# A minibinder for an insect dihydrofolate reductase

A phenylalanine on a short target helix marks this site, with strands and charged loops beside it. The target is dihydrofolate reductase from Neoptera, and the binder is a 67-residue helical minibinder. All structures and binding effects here, however plausible, are computed rather than measured.

Target sequence: MVLKFNVIAAVCEGGGIGANGTLPWKLKNEMAYFTKMTSKLPPGTEGKRNVVIMGRKTWDSIPLKYRPLQNRINVVISSTMESNDNSKDVMVFRSLSSALSALEMPPYSDFCADVWLIGGAALYTESLELPSCHRLYITKILKKFDCDTFFPPIPNRFTTIKVEDVPEEKQTENGIDYEYKVYEAASSP

Starting binder: QRPRYARAVEAAYRAALRRFGGGMSERTRNQLDFYRIIFRDPKARFSPSSMIRRIKQLRRLARQRAR

Modelled complex:
Amino acid sequence: MVLKFNVIAAVCEGGGIGANGTLPWKLKNEMAYFTKMTSKLPPGTEGKRNVVIMGRKTWDSIPLKYRPLQNRINVVISSTMESNDNSKDVMVFRSLSSALSALEMPPYSDFCADVWLIGGAALYTESLELPSCHRLYITKILKKFDCDTFFPPIPNRFTTIKVEDVPEEKQTENGIDYEYKVYEAASSP
Amino acid sequence: QRPRYARAVEAAYRAALRRFGGGMSERTRNQLDFYRIIFRDPKARFSPSSMIRRIKQLRRLARQRAR
Repeated sequence: MVLKFNVIAAVCEGGGIGANGTLPWKLKNEMAYFTKMTSKLPPGTEGKRNVVIMGRKTWDSIPLKYRPLQNRINVVISSTMESNDNSKDVMVFRSLSSALSALEMPPYSDFCADVWLIGGAALYTESLELPSCHRLYITKILKKFDCDTFFPPIPNRFTTIKVEDVPEEKQTENGIDYEYKVYEAASSP
Repeated sequence: QRPRYARAVEAAYRAALRRFGGGMSERTRNQLDFYRIIFRDPKARFSPSSMIRRIKQLRRLARQRAR
């Protein structure tokens, strides 16, 4: 069985996800939602941890005191980064495919629960093309920001679904409206 | 409390680095990094026999050579 994974992103009008290595918005409740969704363990996985996979630029964008992201196994995709060079508890894989392949086998499969891809743009683009990409958790920020980094177009095989733990109503914070949306990939034969 | 297991895991990890350094395969390094991370997690649940088995596996990985 192929390991399925989820993608999570906050995307503003026009597809923007970042500017100058940071977020152009400050949404504490949206950040809390990100933490909740990526940390929440599936039923029957007590004692395991979810995995967050990210690119080097995304890793570097996390303030030092908050990385590695707590209660989740942090994986960075990088061809040049060394895991022991930054004295952080982080795993480094040279490609997304090698990370996903490893995670579906022992010892990783014995201790890892859900897998979340959290950015950046290059990894989002690669992940949406994979048959193993299961769900896209997209926060749609209903305002345009001046961005230099963008989320890829969502392929037509992903359709909107309702998920019990995801609020359906419009959210408002700091004068910015946003909605949580979940897309799920069509079953493949 | 897990201070004795954490020290054993850290000691095994450091021994592997001394033994293999730059000759360690990516697969072996990734697994050693993973074991260090999960054994340091205070909320990870291991039975005593499971912890002993995983420490033995970590020691075996520390002795493997990249060739």

The binder lays helix 2 across the target's M91, F93, P107, Y108 and F111, while the following loop and helix 3 reach the target's R49 and D110. Each step swaps binder residues in the incumbent, the best design so far.

## Helix 2 and the flanking helices

Imagine the starting binder with Y13R/R54Y: how would its affinity compare? It is predicted to be roughly unchanged, so the start stays. On helix 3, tyrosine trades a salt bridge to target D110 and contact with F111 for a hydrogen bond to D110 and contact with P107, perhaps an even exchange. Binder position 13, on helix 1, contributes little either way.

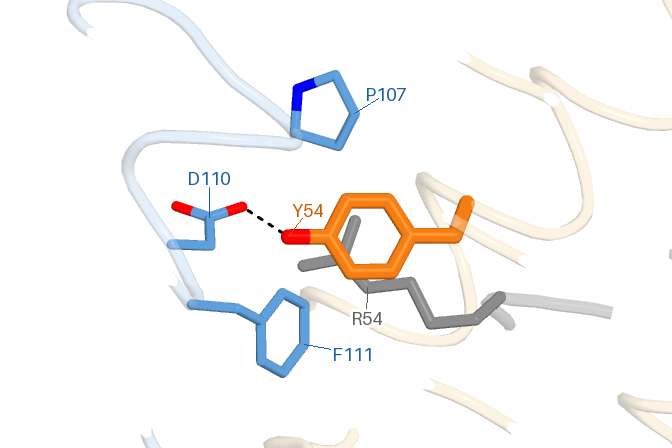
R54Y beside target P107, D110 and F111, with the old side chain gray, the new one orange and target residues blue. Only one of the repeated predictions is pictured each time, with dashes for its possible hydrogen bonds; only those that persist from model to model count as bonds in the text.

Is F34L/I37L likely to hurt the interaction? Yes, the prediction is weaker binding. In helix 2, the smaller L34 keeps target M91, P107, Y108 and F111 but no longer reaches I73 or C112. L37 rests against target D89, as isoleucine did. Either the lost reach or the altered branching could be responsible.

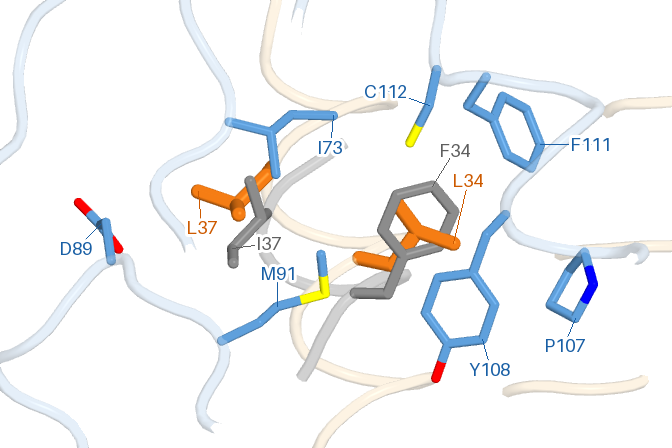
F34L/I37L among target I73, D89, M91, P107, Y108, F111 and C112.

Does R29F/Y35H make a better or a worse binder? A far worse one, by prediction. In helix 2, R29 only grazes target S83 and N84, while Y35 lies against P107. Histidine may cover proline less well, but the variant cannot be placed reliably, so its contacts offer no explanation.

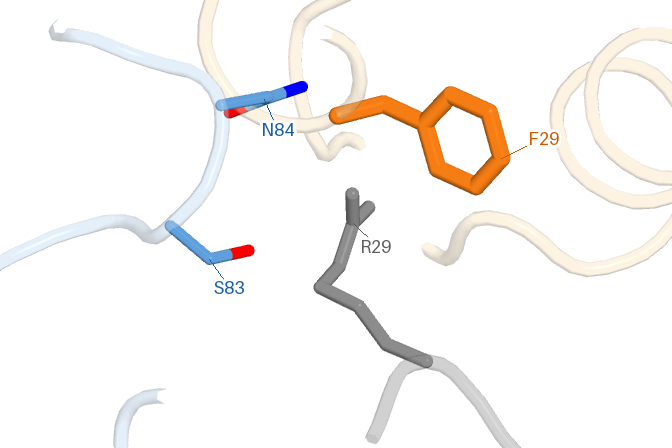
R29F near target S83 and N84, with the variant laid onto the earlier pose.

With N30Q/R54A, would binding suffer? No, it is predicted to improve greatly, and this becomes the incumbent. On helix 2, the longer Q30 keeps contact with target F93 and adds a hydrogen bond to the V92 backbone. A54 gives up the salt bridge to target D110, while binder S50 gains a bond to that residue's backbone. Extra reach and a less crowded helix 3 may both help.

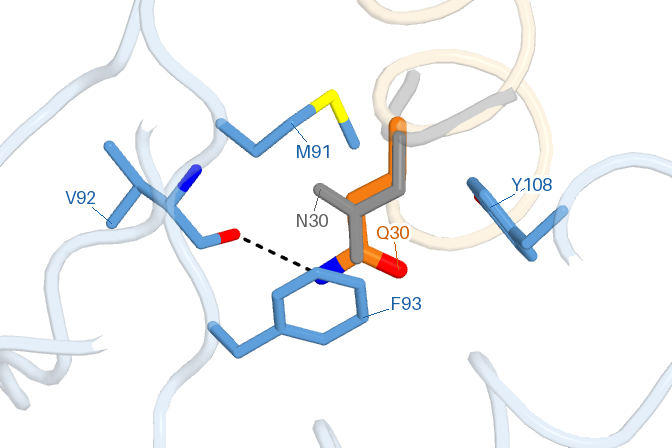
N30Q beside target M91, V92, F93 and Y108.

## The polar rim

How would affinity compare after D33Y/R40F? It is predicted to be far lower. On helix 2, Y33 replaces a hydrogen bond to target S83 with one to the D85 backbone. F40 cannot keep arginine's salt bridge to target D89, and binder R36 loses its own. Aromatic rings seem a poor match for this acidic loop.

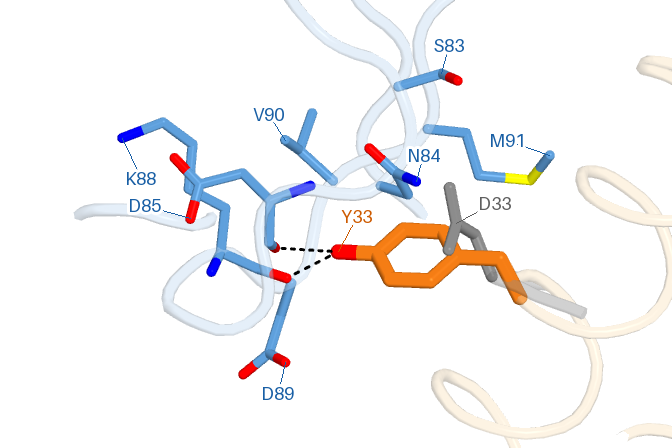
D33Y beside the target stretch including S83, D85 and D89.

Is D41Q/S50Y likely to do harm? Yes, a large loss is predicted. Neutral Q41, in the binder's loop, touches target I73 but forfeits the salt bridge to R49. On helix 3, Y50 leans on target D110 without serine's backbone hydrogen bond or F111 contact. Both swaps remove a specific polar link.

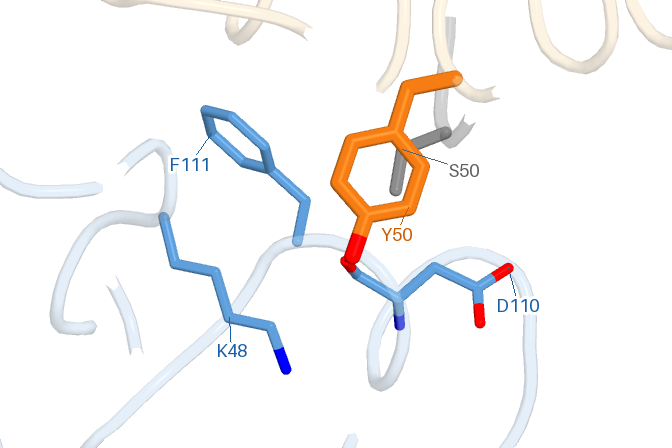
S50Y near target K48, D110 and F111.

Is the binder better or worse for R45T/R53K? Neither: predicted binding is comparable, and the incumbent stays. Loop position 45 only brushes target G47 either way. On helix 3, lysine preserves the positive charge and the salt bridge to target D110.

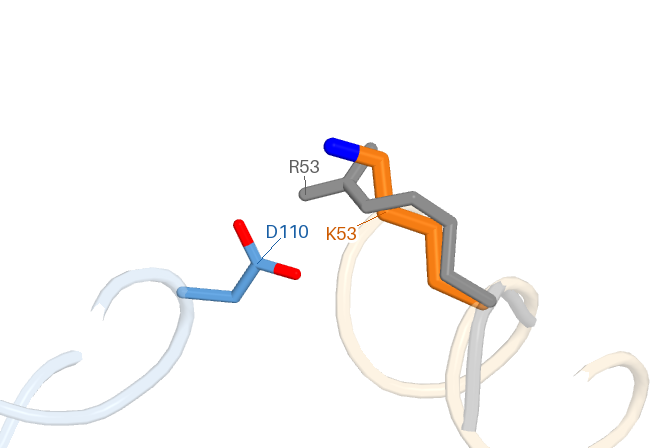
R53K facing target D110.

## The hydrophobic patch and its borders

If R29D/Y35W were made, would binding suffer? Yes, badly, according to the prediction. W35 keeps target P107 and adds F111, while D29 loses a faint touch on S83. The contacts do not explain the drop, though a new negative charge near the target's acidic loop could contribute.

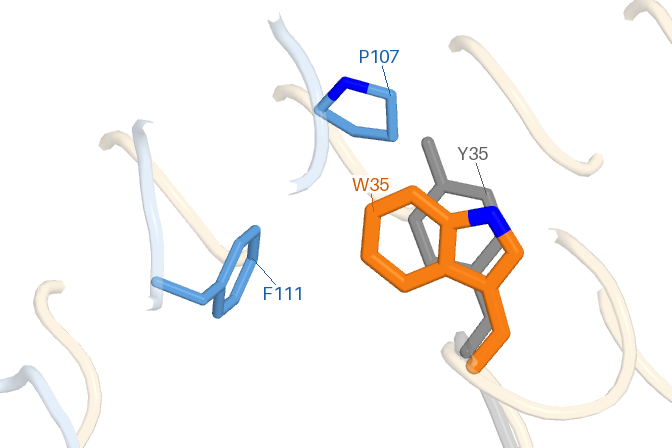
Y35W against target P107 and F111.

Imagine the incumbent with F34L/F39Y: where would its affinity stand? Higher, by prediction, and both swaps carry forward. L34 holds target M91, P107 and Y108 but releases I73, F111 and C112. Position 39, also on helix 2, makes no lasting contact before or after. Binder Y13 and R29 gain hydrogen bonds to target N86 and S83, respectively, although R29 also nears the like-charged R94. The helix may be settling differently. Since F34L also appeared in a losing pair, its effect may depend on context.

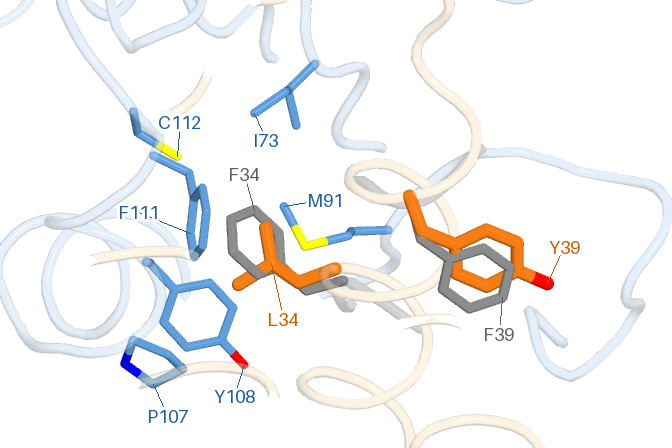
F34L/F39Y, with target I73, M91, P107, Y108, F111 and C112.

Would R14A/L34F hurt the interaction? Yes, binding is expected to weaken. Position 14, on helix 1, has no regular target partner in either form. F34 regains target I73, F111 and C112, but the hydrogen bonds from binder Y13 and R29 disappear. Filling the patch more fully may come at a cost to the rim.

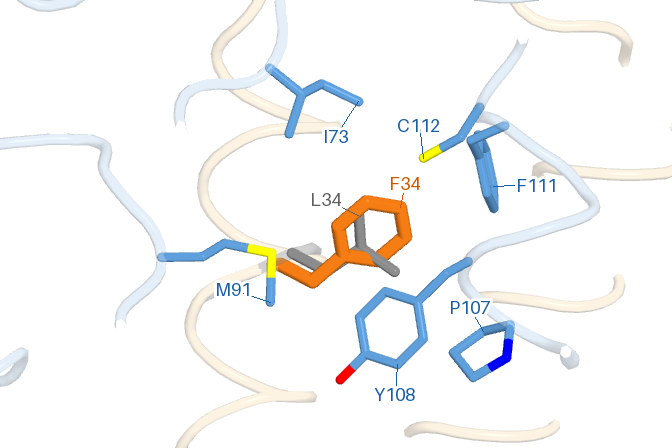
L34F among target I73, M91, P107, Y108, F111 and C112.

Does D33Q/A44I give a better or a worse binder? A worse one is predicted. Q33 leaves target S83 for M91 and a hydrogen bond to the V92 backbone. In the loop, I44 presses against target R49, which alanine scarcely met. Binder Y13 and R36 lose their contacts with target N86, possibly outweighing these gains.

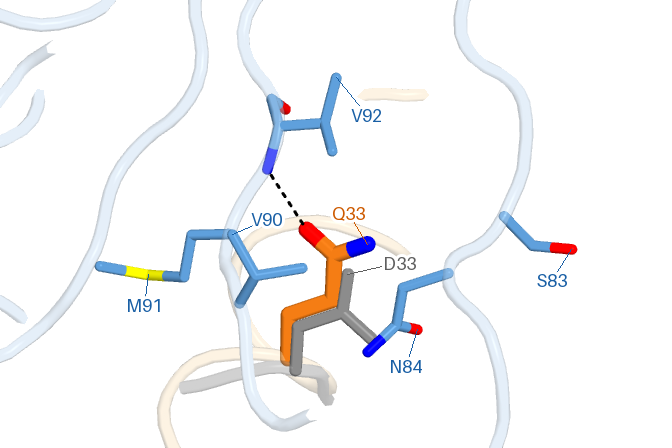
D33Q near target S83, M91 and V92.

With D33Q/L34F, would binding suffer? No, it is predicted to hold steady, and the incumbent remains. Q33 gives up target S83 but touches M91 and bonds to the backbones of K88 and V90, while F34 recovers its wider reach. These gains may offset the lost bonds from binder Y13 and R29. Each swap lost with a different partner, so their effects may not simply add.

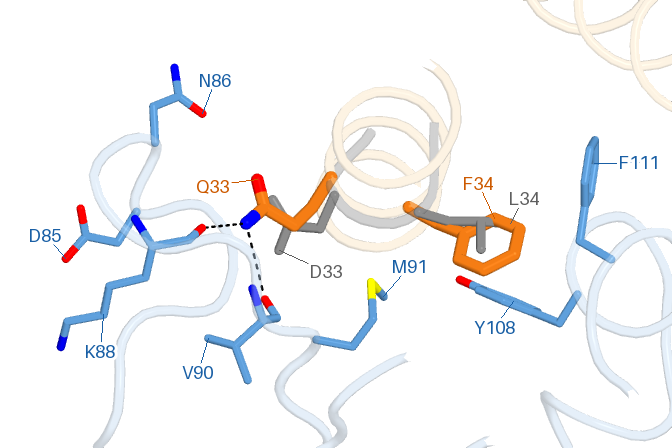
D33Q/L34F with target K88, V90, M91, Y108 and F111.

## The binder's loop and the adjoining helices

How would a version with R40M/F46V compare? Its predicted affinity is far lower. Uncharged M40 loses the salt bridge to target D89 and the hydrogen bond to the N86 backbone. In the loop, F46 lies against target K48, R49 and F111, whereas valine only skims G47. Either loss could matter.

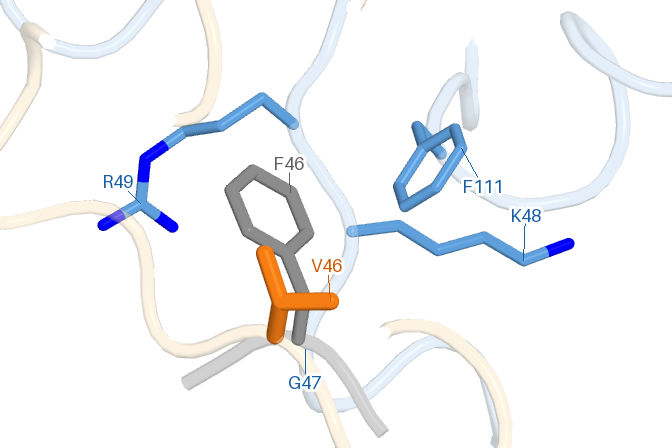
F46V near target G47, K48, R49 and F111.

Is D33N/F46L likely to hurt? Yes, severely, by prediction. N33 has aspartate's shape without its charge, and loses the hydrogen bond to target S83. L46 keeps target F111 and meets G47 but releases K48 and R49. Even chemically mild swaps can loosen separate parts of an interface together.

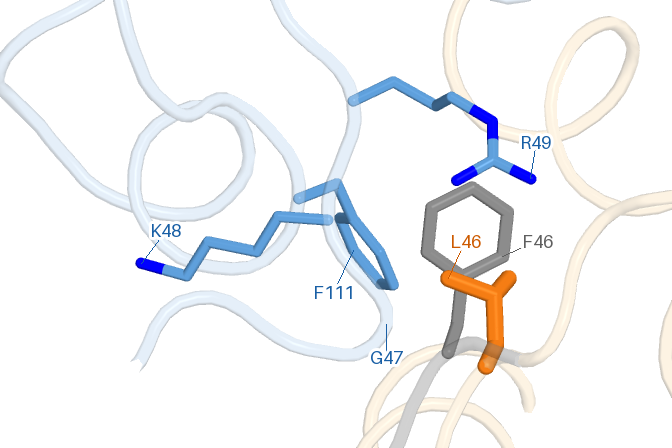
F46L beside target G47, K48, R49 and F111.

Does R40T/A44Q leave the binder better or worse? Far worse, in the prediction, and with no dependable placement on the target. A44 has only a glancing contact with target R49. Threonine lacks the length and charge that let R40 engage target N86 and D89, making it the likelier, though unconfirmed, cause.

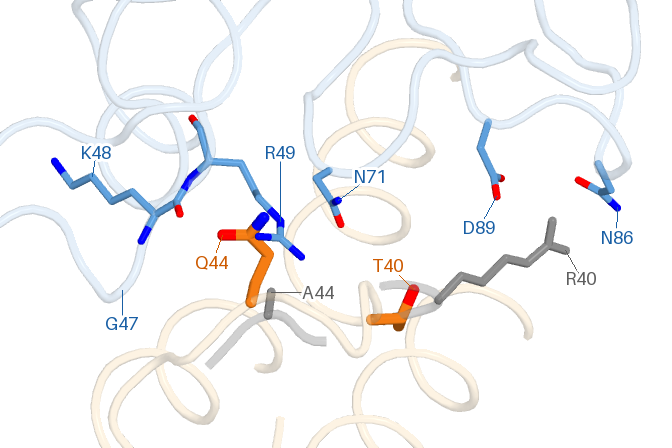
R40T/A44Q near target R49, N86 and D89, with the variant laid onto the earlier pose.

If A44V/F46E were made, would binding suffer? No, predicted binding holds about level, leaving the incumbent in place. E46 abandons the ring's contacts with target K48, R49 and F111, but V44 now meets G47 and R49. Binder L34 reaches target F111, and binder R14 forms a salt bridge with D85. These may compensate, so the ring at 46 appears dispensable in some settings.

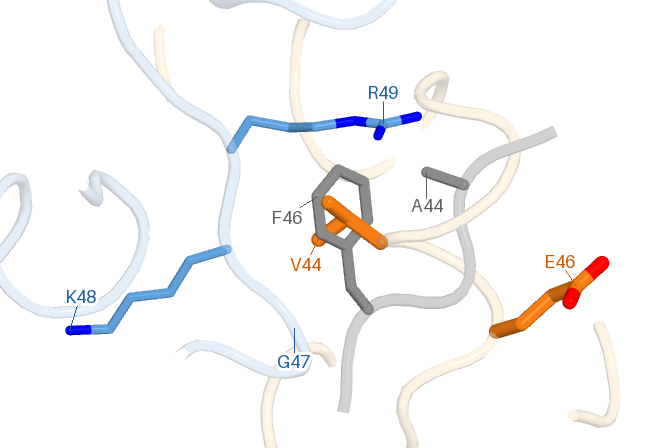
A44V/F46E near target G47, K48 and R49, with the old binder laid onto the new pose.

Imagine the incumbent with R27Y/S50G: how would affinity compare? It is predicted to fall sharply, and the variant's position is uncertain. R27, on helix 2, hardly meets target Y108. Glycine removes the hydroxyl that bonds to the target's D110 backbone and may also loosen helix 3, though neither swap is tested alone.

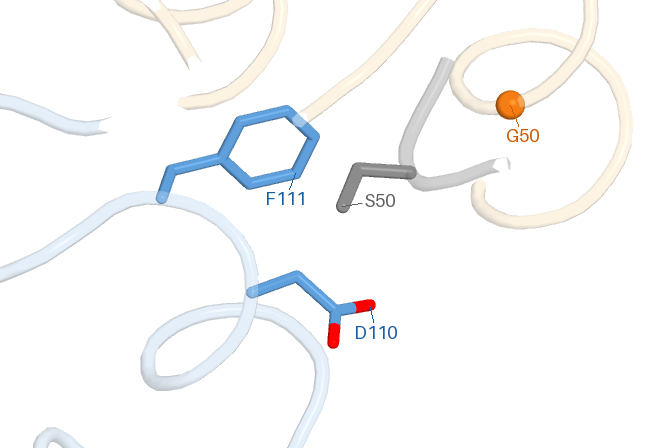
S50G near target D110 and F111, with the variant laid onto the earlier pose.

## The whole interface

The best design carries N30Q/F34L/F39Y/R54A. It is predicted to bind far better than the start, with a confidently modelled interface.

Final binder: QRPRYARAVEAAYRAALRRFGGGMSERTRQQLDLYRIIYRDPKARFSPSSMIRAIKQLRRLARQRAR

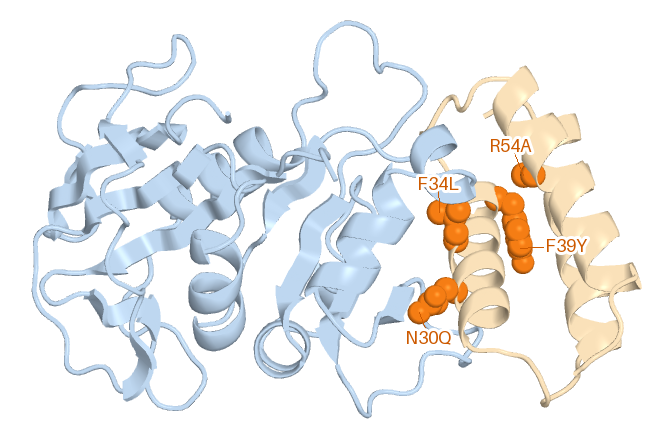
The final complex, with the target pale blue, the binder pale orange and side chains that differ from the start as orange spheres.

What does this target want? Because every swap came paired, individual preferences are inferences. The predictions favor a hydrophobic face on helix 2, with binder L34, Y35 and I38 covering target M91, P107, Y108 and F111. Phenylalanine also works at 34 in some settings. Alongside, binder Q30 reaches the target's V92 backbone and F93.

Around that face, they favor matched charges: binder R36 and R40 for target D89, binder D41 for target R49, and arginine or lysine at 53 for target D110. Small polar side chains suit binder positions 33 and 50, where aspartate bonds to target S83 and serine to the D110 backbone. Position 54 can be small, and phenylalanine remains a sensible choice at 46 unless other contacts compensate.

The predictions argue against removing R40 or S50, replacing R29 and Y35 together, or neutralizing D41 alongside a bulky residue at 50. Above all, they discourage trading the rim's salt bridges and hydrogen bonds for bulk alone.